User: The target is a bacterial cupin type-2 domain-containing protein, and the starting design is a 93-residue minibinder.

Target: MQKSKVLKPNEINWEPHPQLANAKVAYLLSNRDEKVDVTCLLVHLPAGTQVEKHTHENSDDIVYVLKGKGKMWIDQVGDVPMVEGTFIRIPKGVLHQPRHIEEDLIAYDVFYPFLA

Starting design: SKELYKIYEEIVEEYKKAKTLEEKEKVDEKIAELRQKLYKKFKDVMDDDIPDLTEEEKEAREFYKELWKNLDKMSQKVAREVEELKEERRKAQ

Structure prediction before any mutation:
């Protein structure tokens, strides 16, 4: 039986994003650390961050915007605004791109099945 | 265009001289400021899916992409060095 996990705000560990040189992530729950089937993380995209269009072959990408302003481009949908309170679910294999990050953006991000 | 590249070159020189944690963090701040300037100047041409760009606008997009790539390389080096110095300080305490 796996243990419950609680992180207080001062226990959240920000580290460099694995692909985006100027961005940061904080893993809250992951296969990497807890061997669970989901990845839950916070992502920080500084204003002006450039992200290439990409897919996740085996994971849904679920995004909830906590702060900031930008856009999420999604294939077949176009640009949708990312502002505080925006919820986005991107199915596996769907091309997407966070872009036009006008204000430092912080989002809660869930990958199911896990990405890391 | 020339002004933004000159700012980049100045950051490169500052990076070469930076030794302390604080100096490296300063370089990272300057990189972030330049990224914001790049976004503001190139936002209308930066996306790959914009139709019917002029040759001049295509050149601007390529300049943006190349300079951004160079900043990414420097950011990766700075990020590694900052994490190493932070770890050294934690172990020394």
């Amino acid at each position: 039986m796996q243990k419950s996990k609680v992180l207080k705000p001062n226990e959240i560990n920000w580290e460099p994003h694995p692909q985006l040189a100027n961005a940061k992530v904080a893993y809250l729950l992951s296969n990497r650390d807890e061997k669970v089937d989901v990845t839950c993380l916070l992502v920080h995209l500084p204003a002006g961050t450039q992200v290439e269009k990409h897919t996740h072959e085996n994971s849904d990408d679920i995004v909830y915007v906590l702060k900031g302003k930008g856009k999420m481009w999604i294939d077949q949908v176009g640009d949708v605004p990312m502002v505080e309170g925006t919820f986005i679910r991107i199915p596996k294999g769907v091309l997407h791109q966070p872009r036009h990050i006008e204000e430092d953006l912080i989002a809660y991000d869930v990958f199911y099945p896990f990405l890391a | 265009s020339k002004e933004l590249y000159k700012i980049y070159e100045e950051i490169v020189e500052e990076y070469k001289k930076a030794k302390t944690l604080e100096e490296k963090e300063k370089v990272d701040e300057k990189i972030a400021e330049l990224r914001q300037k790049l976004y503001k100047k190139f936002k209308d041409v930066m996306d790959d899916d914009i139709p019917d760009l002029t040759e001049e606008e295509k050149e601007a997009r390529e300049f943006y992409k190349e300079l951004w790539k160079n900043l990414d390389k420097m950011s990766q080096k700075v990020a590694r060095e900052v994490e190493e110095l932070k770890e050294e300080r934690r172990k020394a305490q």

How does the binder sit?

Expert: Its second and third helices and the loop between them lie against a mostly loop-built target surface. On helix 2, Arg35 rests on target Asn22 and Gln36 on target Ala47, while Tyr39 meets target Gly48, His100 and Glu102, hydrogen-bonding to the histidine.

In the binder's loop, Asp47 lies against target Arg99 and His100, also hydrogen-bonding to the latter. Binder Asp49 forms salt bridges with target Lys53 and Arg99 and a hydrogen bond to Trp73. On helix 3, Tyr64 hydrogen-bonds to target Gln50, Trp68 covers target Gly48 through Gln50, and Asp72, Ser75 and Gln76 gather around target Ala21.

All structures and effects here come from comparing computationally predicted interfaces, not from measurement.

User: What does K41L do?

Expert: It ranks worse, so the starting design remains the parent sequence. Binder Lys41, on helix 2, has no consistent target contact, yet the mutant cannot be placed reliably. The contacts do not explain this.

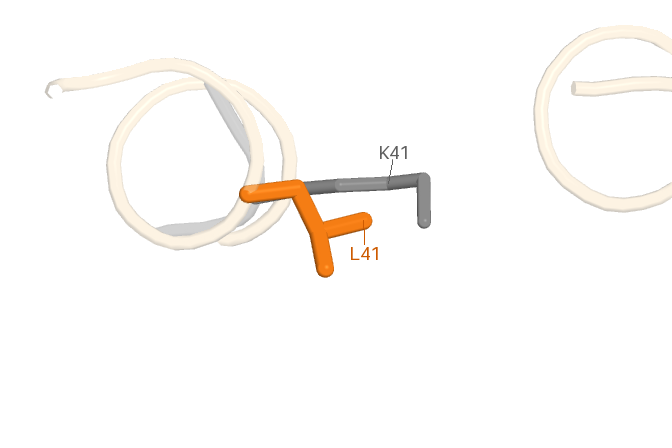
K41L, with the old side chain gray and the new one orange; target residues, blue in close-ups, are too distant to appear. Here and below, any dashes link polar atoms that lie close in one sampled model; the text counts only contacts that most of the models share.

User: And R35Y?

Expert: Predicted affinity increases, and this becomes the parent sequence. Tyrosine keeps the arginine's contact with target Asn22 and also reaches Gly48, where the lack of a side chain may let a flat ring lie close to the backbone. Elsewhere, binder Tyr39 gains a hydrogen bond to target Glu102, while Tyr64 loses its packing against target Gln50 and Trp68 loses contact with target Gly48 and Thr49.

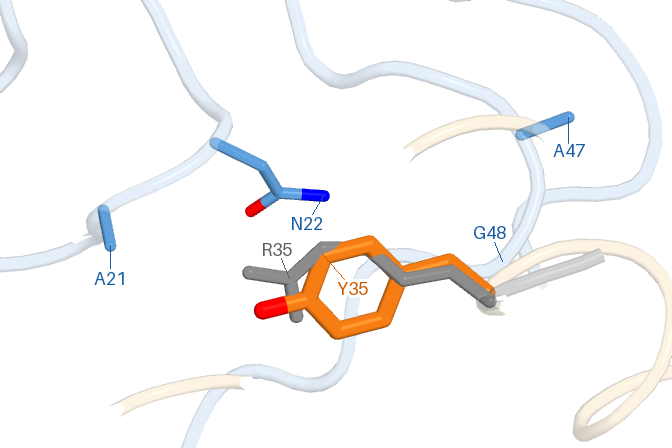
R35Y beside target Ala21, Asn22, Ala47 and Gly48.

User: How does W68N fare?

Expert: It is far less likely to bind, by the model. Binder Trp68 lies against target Gln50, and with asparagine no dependable binding mode emerges. A small amide probably cannot replace the ring's broad surface.

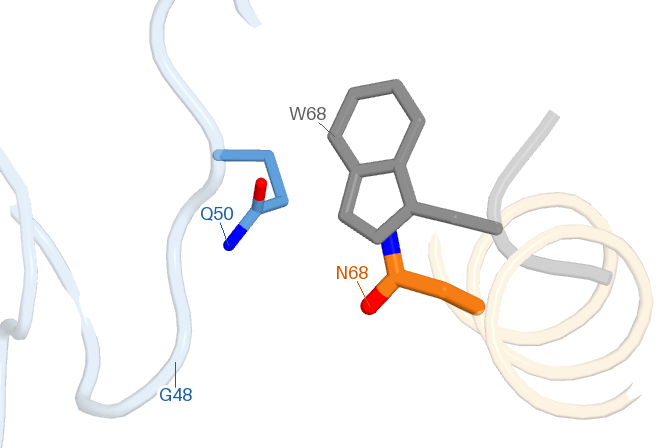
W68N with target Gly48 and Gln50.

User: What about M46R?

Expert: It is predicted to be strongly deleterious. Met46, in the binder's loop, only grazes target Gln50 and His100, but the mutant's placement is uncertain. The site may tolerate a charged side chain poorly.

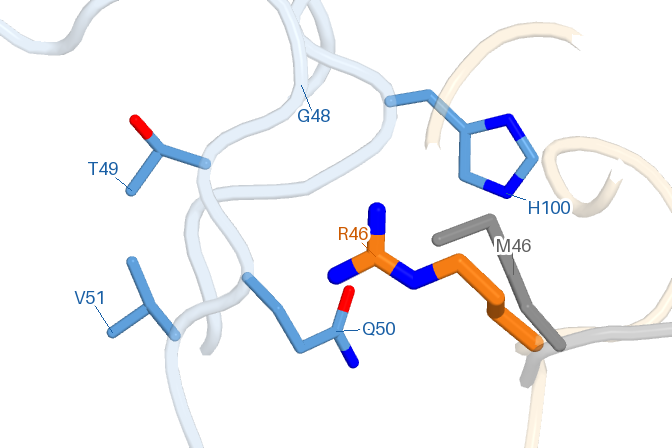
M46R overlaid on the parent's pose, near target Gln50, Val51 and His100.

User: What happens with Q36K/M74L/Q76R?

Expert: The mutant outperforms in silico and becomes the parent sequence. Lys36 rests on target Ala47 as the glutamine did, and binder position 74, on helix 3, has no consistent contact before or after. Arg76 keeps the contact with target Ala21 and adds a hydrogen bond to the backbone of target Gln19. Binder Met46 settles against target His100, while Tyr39 loses its hydrogen bonds to target His100 and Glu102. The mutations arrive together, so none can take the credit alone.

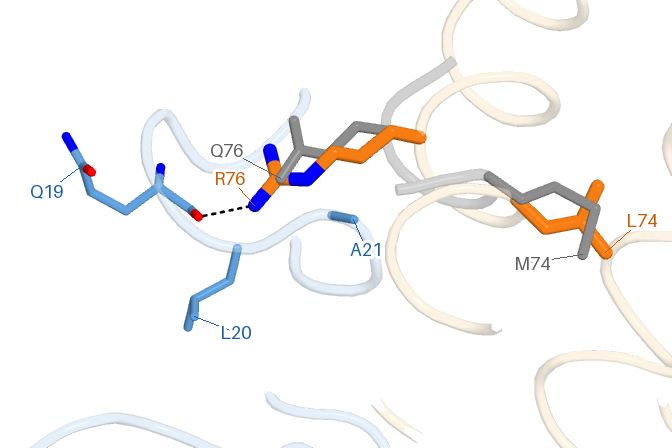
Q76R and M74L, with target Gln19, Leu20 and Ala21.

User: And K36Y/Y39K/D49W?

Expert: It ranks far worse, with no reliable arrangement on the target. In the parent sequence, Lys36 meets target Ala47, Tyr39 lies against target His100 and Glu102, and Asp49 pairs with target Lys53 and Arg99. Losing the ring at 39 or the charge at 49 could each be costly, but the effects cannot be separated here.

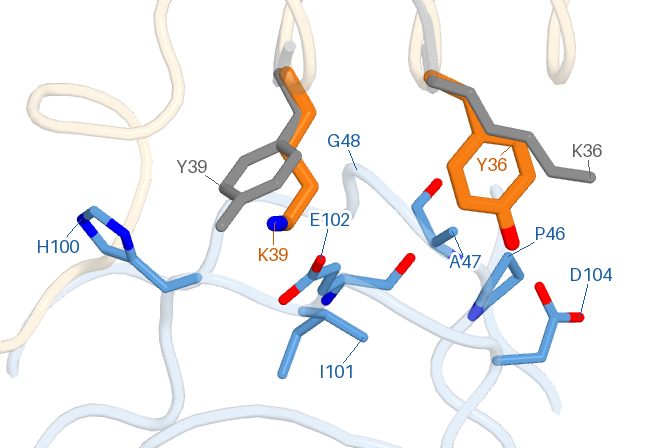
Y39K and K36Y overlaid on the parent's pose, near target Ala47, His100 and Glu102.

User: What does K36I/D47N/E83R give?

Expert: Predicted affinity decreases sharply, and the binder's position becomes uncertain. In the parent sequence, Asp47 forms a salt bridge with target Arg99 and a hydrogen bond to His100. Asparagine has a similar shape but no charge, which may matter. However, the mutant also replaces Lys36, against target Ala47, and helix 3's Glu83, which just brushes target Pro16.

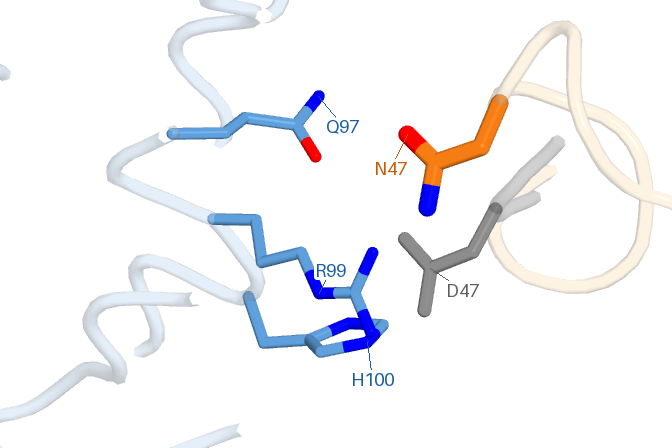
D47N with target Gln97, Arg99 and His100.

User: How about Y39F?

Expert: It underperforms badly in silico, giving no trustworthy complex. Phenylalanine keeps the ring that meets target His100 and Glu102 and lacks only the hydroxyl. That suggests the hydroxyl matters, though it makes no steady hydrogen bond to the target in the parent sequence, so the contacts leave the reason open.

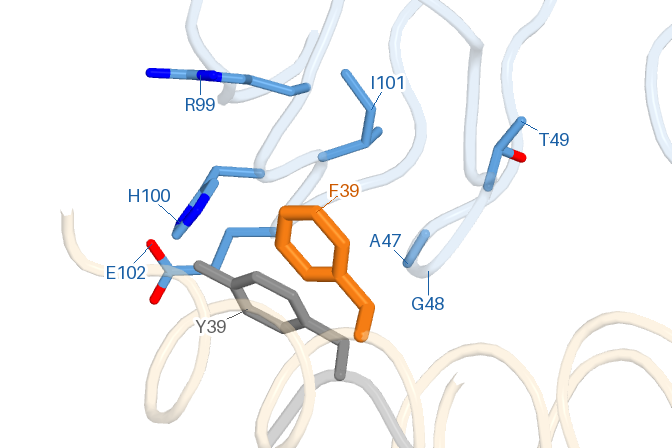
Y39F overlaid on the parent's pose, near target Gly48, His100 and Glu102.

User: And D47S?

Expert: This mutant is much less likely to bind, by the model, and has no well-defined placement. Serine is shorter than aspartate and uncharged, so it cannot keep the salt bridge to target Arg99 and may fall short of His100. This single mutation points to binder Asp47 mattering in its own right.

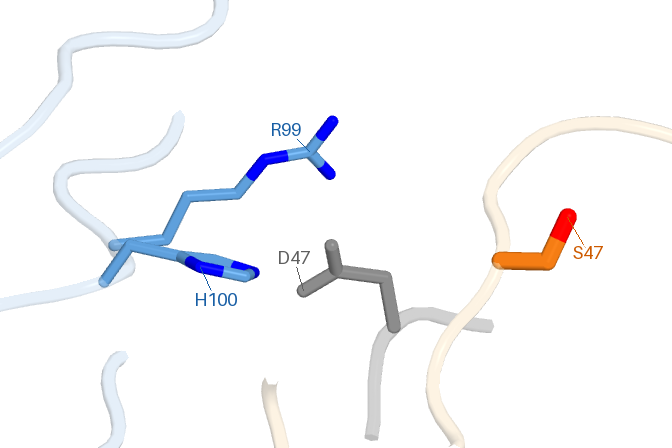
D47S overlaid on the parent's pose, with target Arg99 and His100.

User: What is the effect of K43I?

Expert: It is predicted to be highly deleterious. Lys43, in the binder's loop, makes only glancing contact with target His100, which does not explain why the mutant cannot be docked with confidence. A branched, hydrophobic residue might disturb the loop's shape.

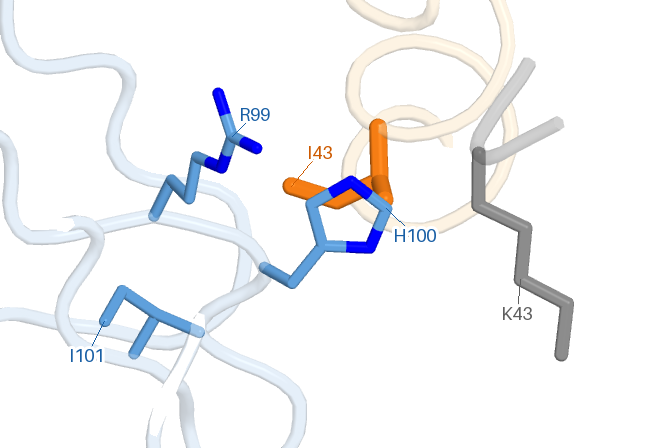
K43I overlaid on the parent's pose, near target Arg99, His100 and Ile101.

User: What about Y35L/K36D/W68T?

Expert: It ranks worse, and the binder sits differently. Originally, Tyr35 meets target Asn22 and Gly48, Lys36 target Ala47, and Trp68 target Gln50. Now Leu35 only skims target Lys53, Arg99 and His100, Asp36 hydrogen-bonds to target Gln50 and His100, and Thr68 hardly reaches target Arg99. Removing both rings may undermine the original fit, though no mutation is isolated.

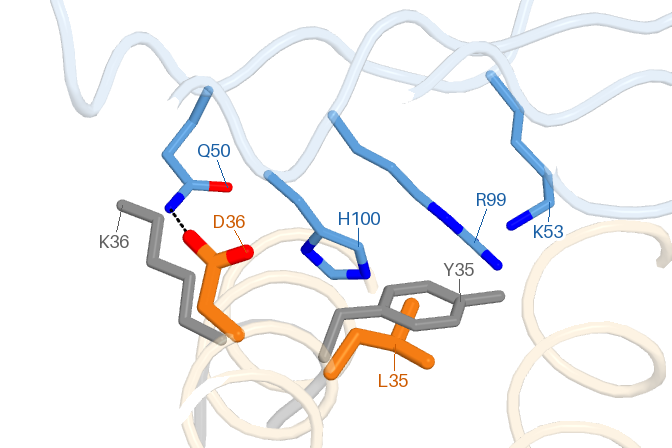
Y35L and K36D, with the parent overlaid on the new pose, near target Gln50, Lys53, Arg99 and His100.

User: And Y39K alone?

Expert: Predicted affinity decreases greatly. Where Tyr39 lies against target His100 and Glu102, Lys39 ends up, in a different binding mode, paired with target Glu15 and close to the like charge of target Arg32. A new salt bridge need not mean a better design when the original fit is lost.

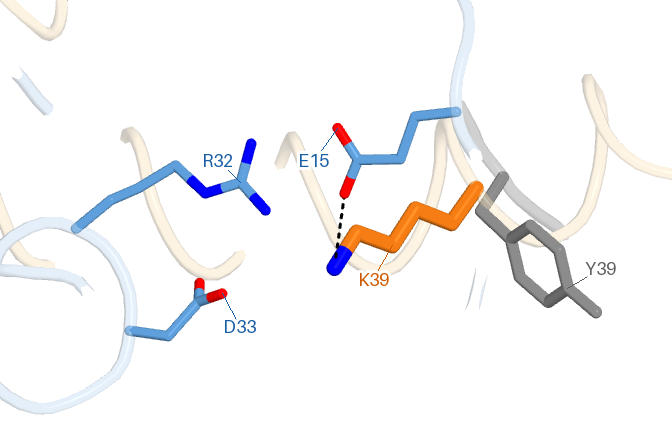
Y39K, with the parent overlaid on the new pose, near target Glu15, Arg32 and Asp33.

User: How does M46D do?

Expert: It ranks far worse. Binder Met46 rests on target His100 in the parent sequence, and aspartate leaves the complex poorly defined. Since both charges fare badly here, methionine's flexible, nonpolar chain is probably what suits the site.

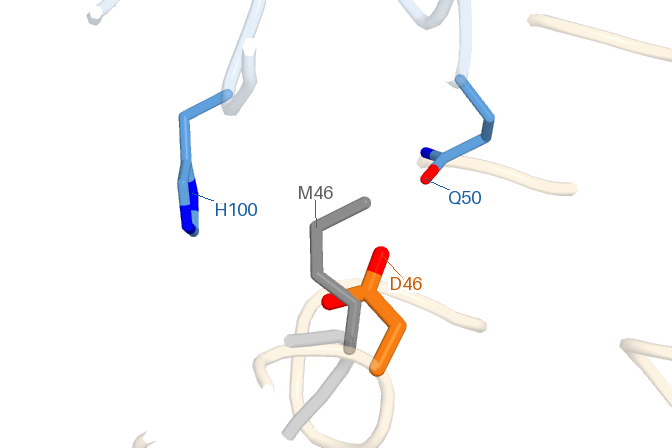
M46D with target Gln50 and His100.

User: What about K43L/D47E/D49F?

Expert: It underperforms by a wide margin in silico, with no convincing placement. Leucine replaces the lysine that brushes target His100, glutamate lengthens the acid that meets target Arg99 and His100, and phenylalanine removes the charge paired with target Lys53 and Arg99. Any of these loop changes could contribute.

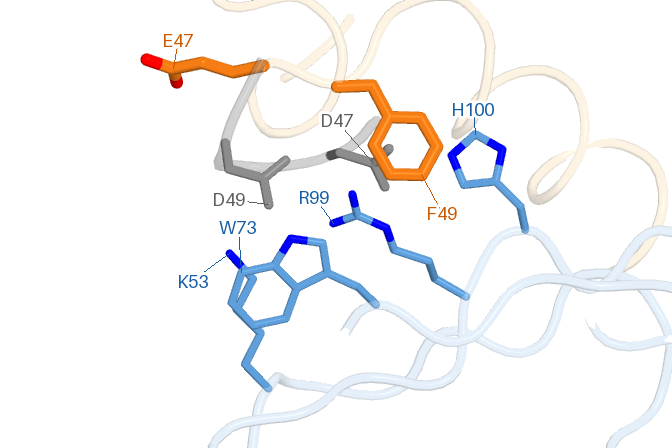
D49F and D47E overlaid on the parent's pose, with target Lys53, Trp73, Arg99 and His100.

User: And Y39R/Y64L/W68S?

Expert: By the model, it is far less likely to bind, and its orientation is unresolved. It removes the Tyr39 ring from target His100 and Glu102, along with the Tyr64 hydroxyl and Trp68 ring that meet target Gln50. The result agrees with the single mutants at binder positions 39 and 68, but says little about 64 itself.

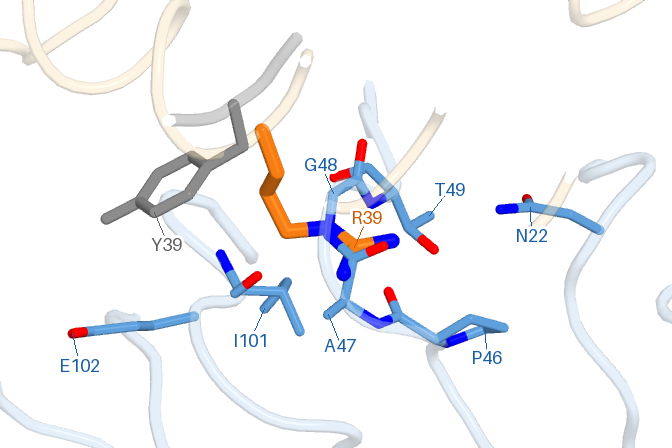
Y39R overlaid on the parent's pose, near target Ala47, Gly48 and Glu102.

User: What does S75Y do?

Expert: It is predicted to be deleterious. Ser75, on the binder's helix 3, scarcely reaches target Ala21 and Asn22, whereas tyrosine presses against both. The added contact does not explain the decline, though the bulk may hinder the helix from seating well.

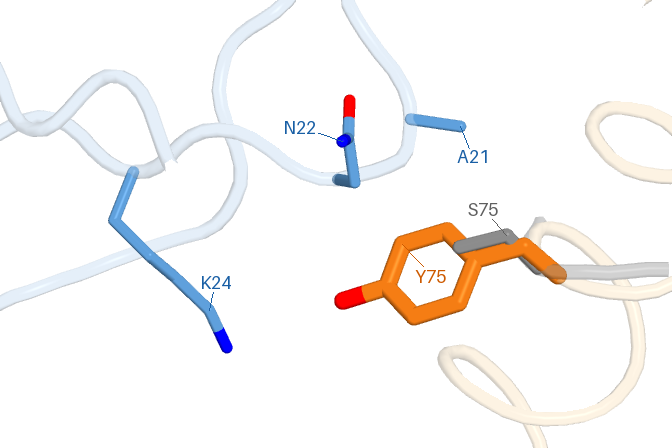
S75Y with target Ala21, Asn22 and Lys24.

User: How about Y39T?

Expert: Predicted affinity decreases steeply. The binder adopts another orientation, with Thr39 against target Asn13 instead of His100 and Glu102. Threonine has a hydroxyl but neither the ring nor the reach, so this position appears to need the whole tyrosine.

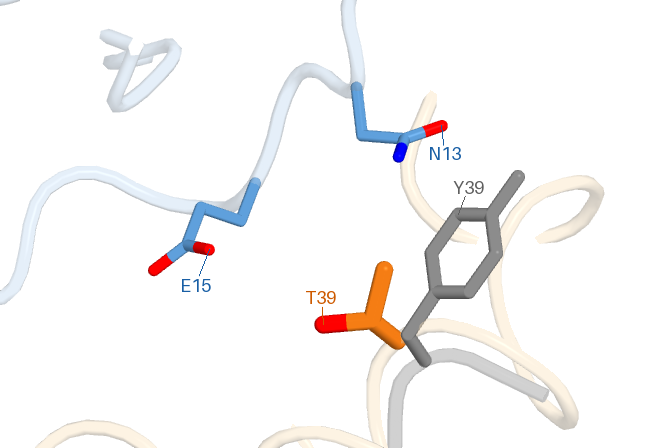
Y39T, with the parent overlaid on the new pose, near target Asn13 and Glu15.

User: And R76K?

Expert: It is predicted to be neutral, and the parent sequence keeps Arg76. Lysine still rests on target Ala21 but loses the hydrogen bond to the backbone of target Gln19. Meanwhile, binder Tyr39 gains contact with target Gly48, and binder Asp72 with target Ala21. The hydrogen bond may be dispensable, or these contacts may offset its loss.

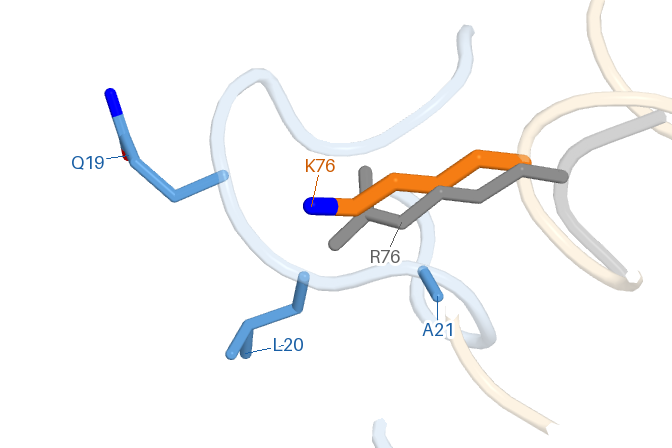
R76K with target Gln19, Leu20 and Ala21.

User: What happens with W68Y?

Expert: It ranks better and becomes the parent sequence. Tyrosine lies against target Gln50 as tryptophan did and adds a hydrogen bond to that residue's backbone. It probably benefits from keeping an aromatic face, which asparagine lacks, while bringing a hydroxyl within reach of the main chain.

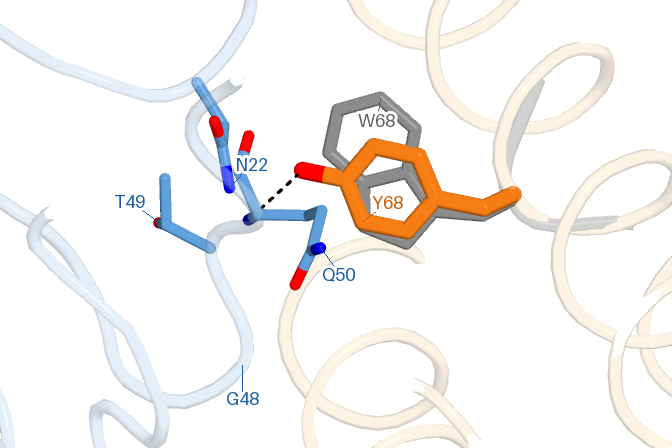
W68Y with target Asn22, Gly48, Thr49 and Gln50.

User: Which design is best overall?

Expert: The one carrying R35Y/Q36K/W68Y/M74L/Q76R. It ranks far better than the start, and its interface is predicted with confidence.

Final design: SKELYKIYEEIVEEYKKAKTLEEKEKVDEKIAELYKKLYKKFKDVMDDDIPDLTEEEKEAREFYKELYKNLDKLSRKVAREVEELKEERRKAQ

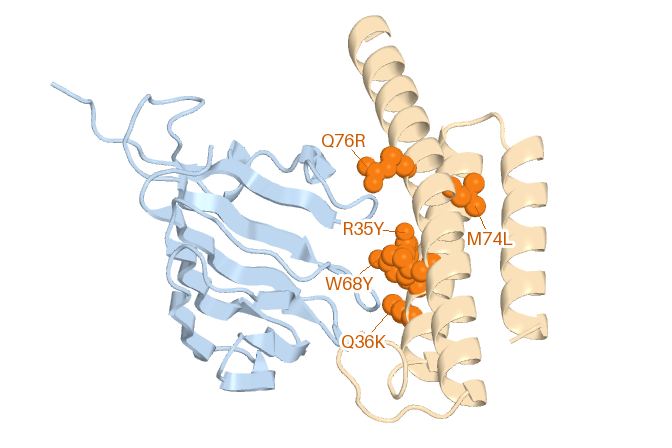
The final complex, with the target pale blue, the binder pale orange and side chains that differ from the start as orange spheres.

User: What does this target want from a binder?

Expert: The predictions favor tyrosines against its loops: binder Tyr35 on target Asn22 and Gly48, Tyr39 on target His100 and Glu102, and Tyr68 on target Gln50. In the binder's loop, they favor nonpolar Met46 against target His100 and acidic Asp47 beside target Arg99. Asp49, paired with target Lys53 and Arg99, and Tyr64, bonded to target Gln50, also look worth keeping, though they are changed only in combinations. Lys36 fits against target Ala47, and either arginine or lysine serves at 76, beside target Ala21.

On the binder, the predictions argue against replacing Tyr39, even with phenylalanine, and against a charge at 46, loss of the acid at 47, small side chains at 68 or a bulky ring at 75. They also disfavor hydrophobic replacements for Lys41 and Lys43, even though these residues have little direct contact with the target.